# Antibody Fv variants against chicken V-set and immunoglobulin domain-containing protein 1

Target, the Ig-like V-type domain: VVVTVPEKTVNVKTGGNATLLCTYTSSQPLGNFFIQWSFYSAKESQLHTIYYYSEGQSYSYGEFKDRITAATSPGNASITISNMQPSDTGSYTCEVFSPQDDAGQSQKSVIVNVL

Starting Fv, numbered sequentially along each chain: VH: EVQLVQSGAEVKKPGSSVKVSCKASGGIFILAVFSWVRQAPGQGLEWMGVIYPVIDYANYAQKFQGRVTITADESTSTAYMELSSLRSEDTAVYYCARALTFNILDTALGYWGQGTLVTVSS VL: NFMLTQPHSVSESPGKTVTISCTRSSGDIGNYDVQWYQQRPGSAPTTVIYDDNKRPSGVPDRFSGSIDSSSNSASLTISGLKTEDEADYYCQSRANSYVIWVFGGGTKLTVL

Here is the predicted structure of the unmutated complex.
């Protein structure tokens, strides 16, 4: 699976929405596959899973619960995070994994600055 | 804190099967990646396979294909390894290990169980 | 698939530096993260290096990892060698597939 993040830096105002664009391509039918978004806080130096999707079900976690809207179309792993706060500044990683197509660059990161 | 606690030592006869359990605590079980690694007496570490509970997918080393089954049960936070058609050369310590991070593309093991001795003798 | 080849044994005196090699038989080692595990006699393995050169919390900074693309090898270097470092050391990496993992044959480190 090859993941593409066209906007490697996203700047948003406090209270605004951030759209993190992520698309993926596969040379084969994916079968069972997994999409994960992770957050690395610049302030806390910790990595957190904030969203995952598998088998038609999706979940969001922690301070991002109820704040994430995910794309639903095939090949699209983009998310929109509502009500961004300065503490949400950091690196966000999009990961797409399928055991049927596990070659290529299956993760990419977006830097988000909340001003 | 992540902990992996394995089931106790077993003595088995040739031709039988063994199922070793690995109870995980700490972290999010469904997102974790588990690997099984064995070590025969006086030998090195041998990778047996990996499981990705989030997508219910396991893959095995070619040597064990057809004899090993690795499973996970989220309701009990427990991973299992079952090895069938046991032979004397399957006598080993069997380790479960969990990946260091929840990044499913990382193949680094960060947490190891205490090991389970399986002895195969007639 | 591929193999990871380590020397069977190495030895060195306390206070000195030792390097343990791990050579990959096919594929560029720089494209596949390398881990190092320490196993003391009678104990489960522990992770001393991950992602080529990173240390887990609690691992002393005298443990370091490196990659040499020209020899297609990884190295674990232990400086200021202590008698407690006497153990077996294993490298580990993956195939081009993320679901196929391989361990090196292991290296017995003796501290004399």
């Amino acid at each position: 699976v090859v993941v593409t993040v066209p906007e490697k830096t996203v700047n948003v105002k406090t209270g605004g929405n951030a759209t993190l664009l992520c698309t993926y391509t596969s040379s084969q039918p994916l079968g069972n596959f997994f999409i994960q978004w992770s957050f690395y806080s610049a302030k806390e130096s910790q990595l957190h899973t904030i969203y995952y999707y598998s088998e038609g079900q999706s979940y969001s976690y922690g301070e991002f619960k109820d704040r994430i809207t995910a794309a639903t179309s095939p090949g699209n792993a983009s998310i929109t995070i509502s009500n961004m706060q300065p503490s949400d500044t950091g690196s966000y990683t999009c990961e797409v994994f399928s055991p049927q197509d596990d070659a290529g660059q299956s993760q990419k990161s977006v830097i988000v600055n909340v001003l | 804190e992540v902990q992996l606690v394995q089931s106790g030592a077993e003595v088995k006869k040739p031709g039988s099967s063994v199922k070793v359990s690995c109870k995980a605590s700490g972290g999010i079980f469904i997102l974790a990646v588990f690997s099984w690694v064995r070590q025969a007496p006086g030998q090195g570490l041998e990778w047996m396979g990996v499981i990705y509970p989030v997508i219910d997918y396991a893959n095995y080393a070619q040597k064990f294909q057809g004899r090993v089954t690795i499973t996970a049960d989220e309701s009990t936070s427990t991973a299992y390894m079952e090895l069938s058609s046991l032979r004397s050369e399957d006598t080993a310590v069997y380790y479960c290990a969990r990946a260091l991070t929840f990044n499913i593309l990382d193949t680094a093991l960060g947490y190891w169980g205490q090991g389970t001795l399986v002895t195969v003798s007639s | 698939n591929f193999m990871l080849t380590q020397p069977h044994s190495v030895s060195e005196s306390p206070g000195k530096t030792v390097t343990i090699s791990c050579t990959r038989s096919s594929g560029d080692i720089g494209n596949y993260d390398v881990q190092w595990y320490q196993q003391r006699p009678g104990s489960a393995p522990t992770t001393v290096i991950y992602d080529d050169n990173k240390r887990p919390s609690g691992v002393p900074d005298r443990f370091s990892g490196s990659i040499d693309s020209s020899s297609n090898s990884a190295s674990l270097t232990i400086s200021g060698l202590k008698t407690e470092d006497e153990a077996d050391y294993y490298c580990q990496s993956r195939a081009n597939s993320y679901v196929i993992w391989v361990f090196g044959g292991g290296t017995k480190l003796t501290v004399l």

All structures and binding effects here are computed rather than measured, and may be mistaken.

## CDR-L3, CDR-H2 and the target's aromatic residues

The first variant, light V99T, scores above the starting design and becomes the parent. Valine rests against target F97, whereas threonine only grazes target F97 and D102. Elsewhere, heavy T101 gains contact with target L47, and heavy I55 loses a backbone hydrogen bond to target N32. A hydroxyl may suit the nearby aspartate better than a methyl does, though these contacts do not clearly explain the gain.

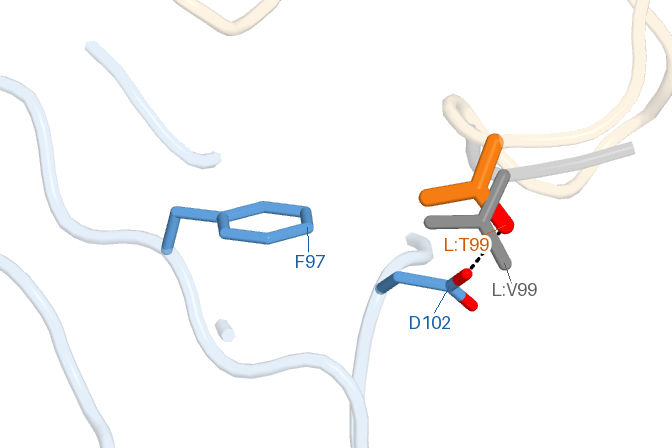
Light V99T beside target F97 and D102, with the old side chain in gray, the new one in orange and target residues in blue. These views use one predicted model apiece and draw its polar contacts as dashes; the discussion ignores those that don't recur across predictions.

Heavy V54Q scores far below the parent. Valine sits against target F34 and Y52 and makes a backbone hydrogen bond to target S54. With glutamine, no reliable pose is predicted, possibly because the longer, polar side chain fits poorly against these rings.

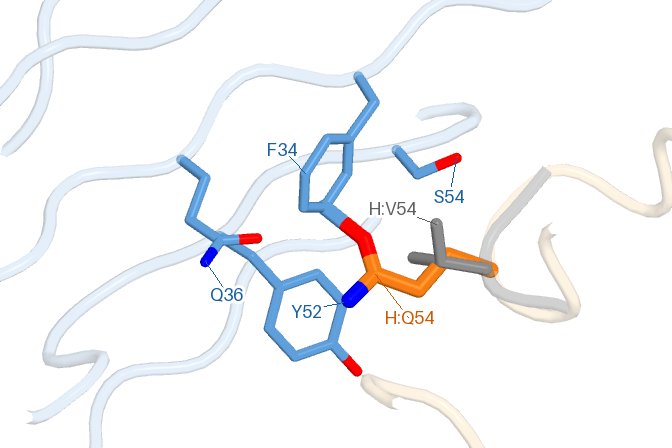
Heavy V54Q with target F34, Q36, Y52 and S54.

## CDR-H3 and its neighboring loops

Heavy F102E is predicted to bind far more tightly and is carried forward. Both residues make a backbone hydrogen bond to target Q36, so the contact changes lie elsewhere. Light Y98 gains a backbone-to-backbone bond with target D102 and contact with target A103, while heavy L31 reaches target Y61. Heavy I30 leaves target Y52, and hydrogen bonds from heavy N103 to target Q107 and from heavy I104 to target E95 disappear. A polar side chain may be preferable where the ring has no steady packing partner, but the size of the gain is unexplained.

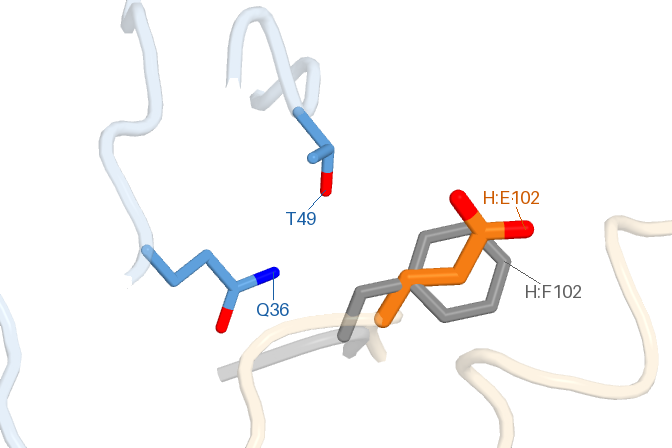
Heavy F102E with target Q36 and T49.

With light Y98F, the design falls far below this new parent. Tyrosine lies against target A103 and S106, pairs backbones with target D102 and hydrogen bonds to the backbone of target G104 and S106. Phenylalanine only brushes target F97 and D102, and light T99 loses a hydrogen bond that it makes to target D102 in the parent. Since only a hydroxyl is removed, that group probably anchors the ring to the target loop.

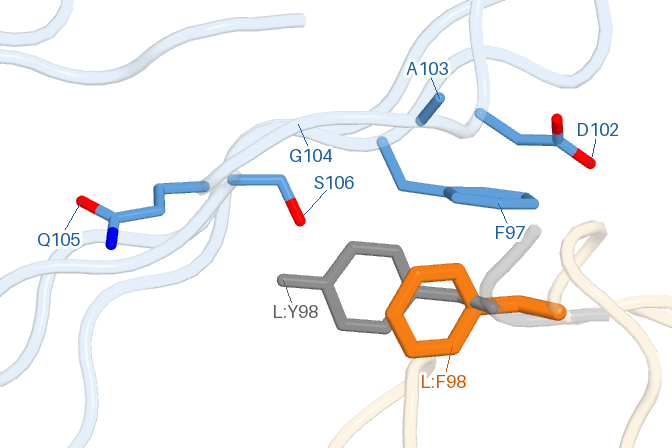
Light Y98F with target F97 and the loop from D102 to S106.

Heavy I55S is predicted to bind far more weakly. Isoleucine covers a hydrophobic patch formed by target F34, F97 and P99, and the serine variant has no dependable placement on the target. Serine is likely too small and polar to cover this surface.

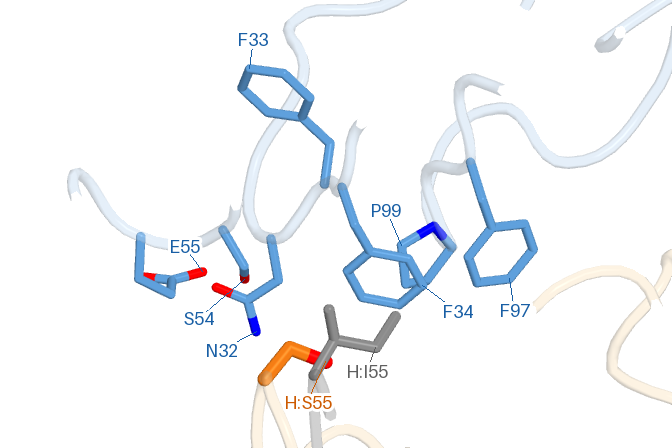
Heavy I55S among target residues including N32, F34, F97 and P99.

The heavy L105R variant scores below the parent. Leucine contacts target E95, F97 and S106. Arginine still lies against target E95 and F97, and adds a salt bridge to E95 and hydrogen bonds to target S106 and the D102 backbone. However, light Y98 exchanges its backbone pairing with target D102 for another backbone hydrogen bond, and heavy L31 and T101 lose target Y61 and L47, respectively. The new polar bonds apparently do not repay the disturbance around them.

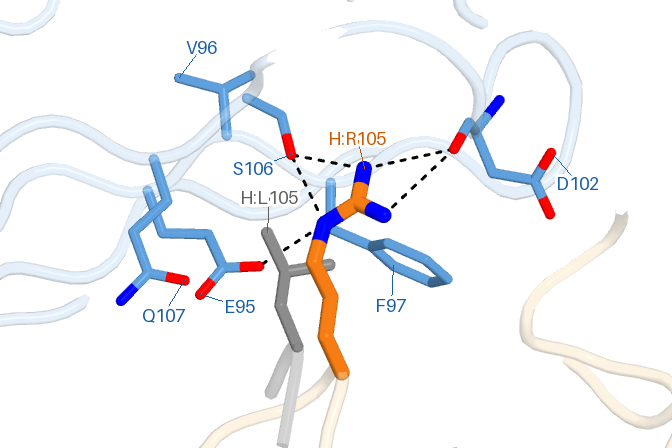
Heavy L105R with target E95, F97, D102 and S106.

Combining heavy T101M with light Y98F gives much weaker predicted binding. Threonine rests on target L47, while methionine finds no lasting partner. Phenylalanine again gives up the tyrosine's hydrogen bonds and only skims target F97, D102 and S106. Light Y98F is very costly alone, so the effect of methionine cannot be separated.

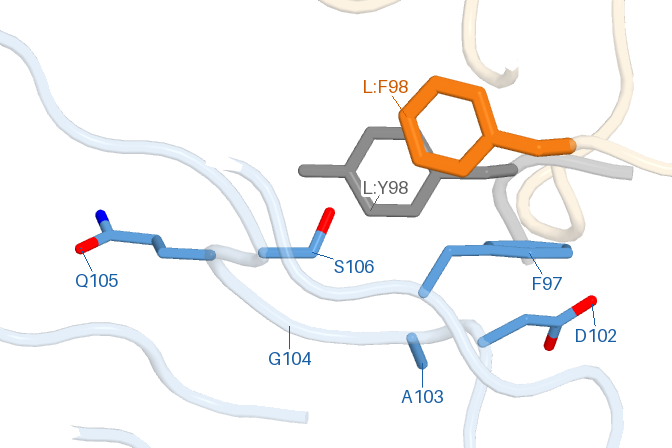
Light Y98F with target F97, D102, G104 and S106.

## CDR-L3 and the target loop around D102

Heavy N103S together with light Y98W scores above the parent, and both substitutions are kept. At heavy 103, asparagine's packing against target L47 and E95 gives way to a serine hydrogen bond to E95. At light 98, tryptophan preserves the backbone pairing with target D102, the packing on target A103 and S106, and the bond to the target G104 backbone. It loses the bond to target S106 but reaches target Q107, as heavy L105 now does too, while heavy L31 leaves target Y61.

Like tyrosine, tryptophan combines a ring with a hydrogen bond donor, which may explain why it holds this loop. Neither substitution is tested alone, so the gain belongs to the pair.

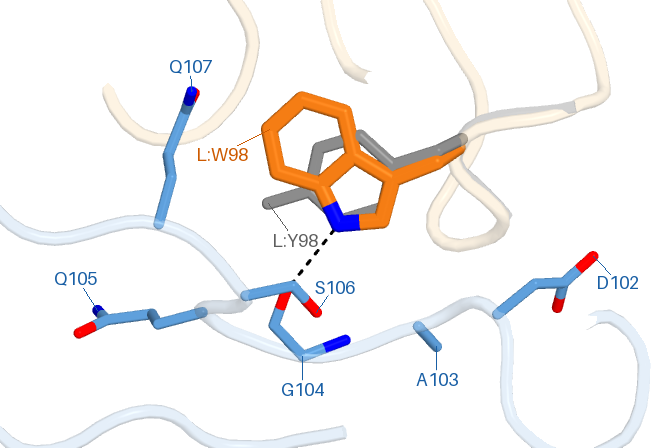
Light Y98W alongside target D102 through Q107.

Light S97V scores far below the updated parent. Serine hydrogen bonds to target D102, which valine hardly contacts, and heavy Y52 also loses its packing on target F97. Valine has no side-chain donor to offer the aspartate, a likely cause of the drop.

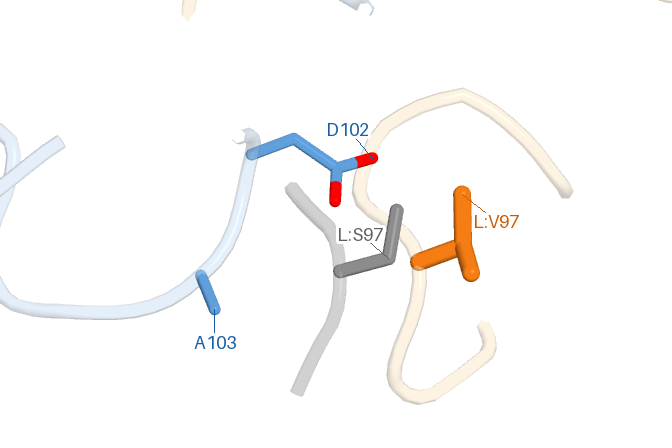
Light S97V with target D102 and A103.

Predicted binding is far weaker with light W98L. Leucine retains the backbone pairing with target D102 but settles on target F97, giving up tryptophan's contacts with target A103, S106 and Q107 and its bond to G104. Heavy L31 and Y57 lose target F34 and F97, respectively, and heavy I104 loses a backbone bond to target Q36. Hydrophobic character alone seems insufficient at light 98.

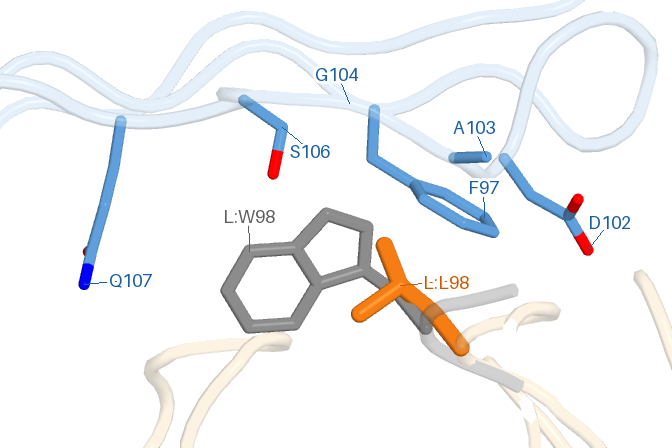
Light W98L with target F97, D102, A103, G104, S106 and Q107.

Light S97N lands far below the parent. Although asparagine is polar, it replaces serine's hydrogen bond to target D102 with only a faint contact. Light W98 loses its backbone pairing with that aspartate, and heavy Y52 and Y57 come off target F97. Taken with the valine result, this suggests that the site needs both the small size and the hydroxyl of serine.

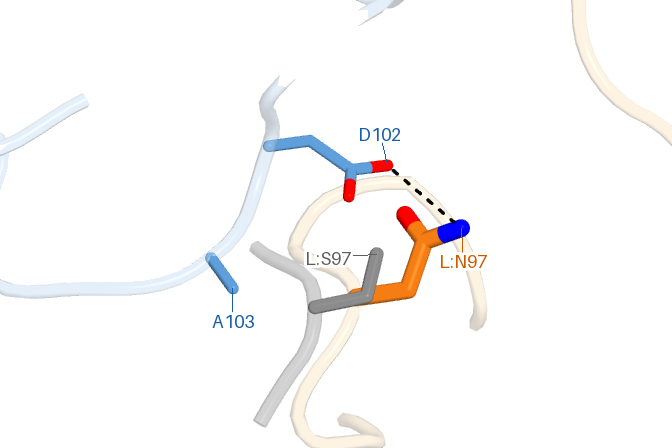
Light S97N with target D102 and A103.

## The heavy-chain contact surface and its margins

A variant carrying heavy V54D and heavy S103H scores below the parent. Aspartate hydrogen bonds to target Y52 and S54 and still packs against Y52, but lacks valine's contact with target F34. Histidine keeps the bond to target E95 and adds packing on target L47, T93 and E95.

Nearby, heavy E102 gains a bond to the target T49 backbone, heavy I104 shifts from target F97 to Q36 and E95, and heavy L31 and L105 lose target F34 and Q107, respectively. Poorer coverage of the aromatic residues may outweigh the added bonds, though neither substitution can be singled out.

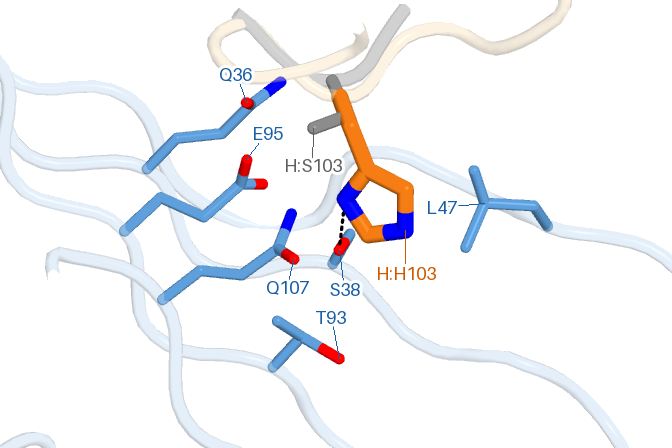
Heavy S103H among target residues including L47, T93 and E95.

Heavy I55L paired with light W98R is predicted to bind more weakly. Leucine still covers target F34, F97 and P99 and adds packing on target N32 and F33, but loses isoleucine's backbone bond to N32. Arginine trades tryptophan's hold on the loop for glancing contacts with target D102 and G104, and heavy Y57 leaves target F97. The lost loop contacts are a plausible cause, although they do not explain why the drop is smaller than with leucine at light 98.

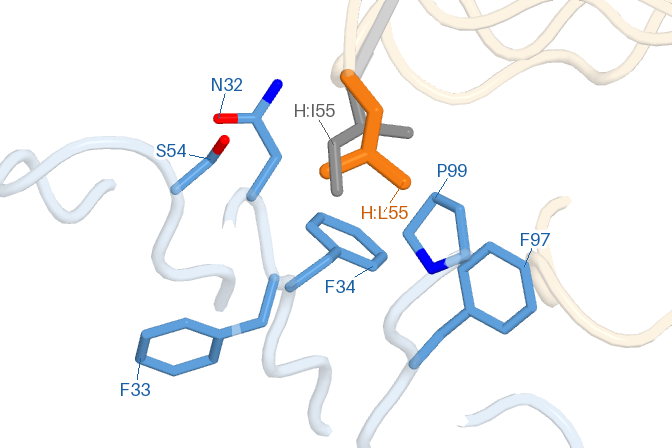
Heavy I55L with target N32, F33, F34, F97 and P99.

Heavy I55L with heavy A99R scores below the parent. Leucine makes the same exchange of a backbone bond for wider packing. Alanine at heavy 99 has no persistent target contact, and arginine only just reaches target Q36. Heavy E102 gains a bond to the target T49 backbone and heavy I104 meets target E95, but heavy T101, heavy L105 and light W98 lose target L47, E95 and S106, respectively. The bulky arginine may displace its neighbors, though leucine could also contribute.

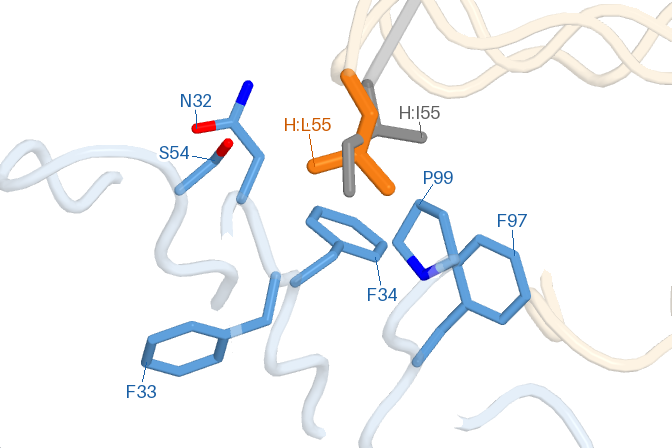
Heavy I55L beside target N32 through F34, S54, F97 and P99.

Light R94I weakens predicted binding. Arginine makes marginal contact with target G104, isoleucine makes no steady contact, and light W98 loses its packing on target S106. The arginine may therefore help indirectly, by supporting the shape of CDR-L3.

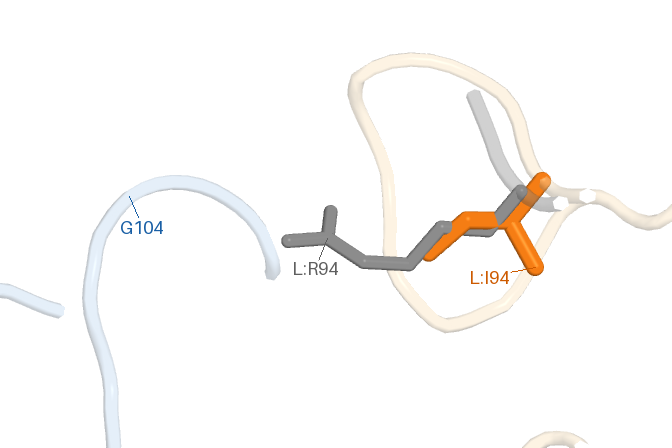
Light R94I with target G104.

Together, heavy I55K and heavy Y57I score far below the parent. Both original residues lie on target F97 and P99, and heavy I55 also contacts target F34 and N32. The variant yields no trustworthy pose, so its contacts cannot be compared. Placing a charge on this hydrophobic patch is probably unfavorable, and removing the tyrosine ring may add to the cost.

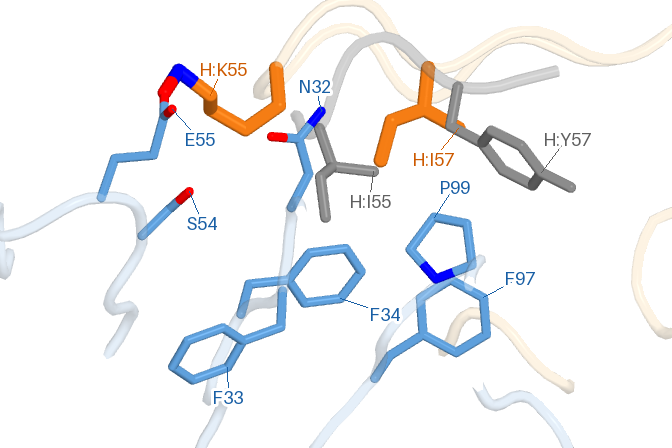
Heavy I55K and Y57I among target residues including N32, F34, F97 and P99.

## The interface as a whole

The best design carries heavy F102E, heavy N103S, light Y98W and light V99T. It scores far above the starting Fv, and its interface is predicted with confidence.

Its sequence is: VH: EVQLVQSGAEVKKPGSSVKVSCKASGGIFILAVFSWVRQAPGQGLEWMGVIYPVIDYANYAQKFQGRVTITADESTSTAYMELSSLRSEDTAVYYCARALTESILDTALGYWGQGTLVTVSS VL: NFMLTQPHSVSESPGKTVTISCTRSSGDIGNYDVQWYQQRPGSAPTTVIYDDNKRPSGVPDRFSGSIDSSSNSASLTISGLKTEDEADYYCQSRANSWTIWVFGGGTKLTVL

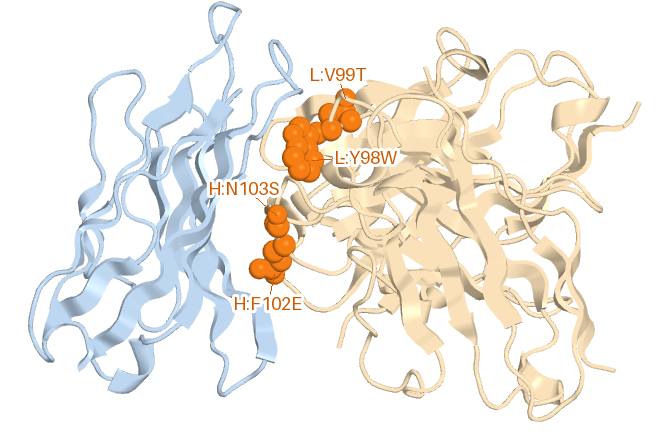
The whole final complex, with the target in pale blue, the binder in pale orange and side chains that differ from the start as orange spheres.

The predictions favor hydrophobic cover over target F34, Y52, F97 and P99. Heavy L31, V54, I55, I104 and L105 supply aliphatic side chains there, and heavy Y52 and Y57 supply rings. Beside this patch they favor polar residues in CDR-H3: in the best design heavy E102 hydrogen bonds to target T49 and, through its backbone, to Q36, while heavy S103 bonds to target E95. The evidence for that serine comes only from a paired substitution.

Along target D102 to Q107, the predictions favor well-placed hydrogen bond donors. Light 97 and 99 suit small hydroxyl side chains, serine and threonine, which both bond to target D102. Light 98 suits tryptophan or tyrosine, a ring that can also bond to the target backbone.

They disfavor polar or charged replacements at heavy 54 and 55, larger residues at light 97, a side chain lacking either ring or donor at light 98, and isoleucine in place of light R94. They also argue against adding polar bonds at the expense of existing packing, as arginine does at heavy 105.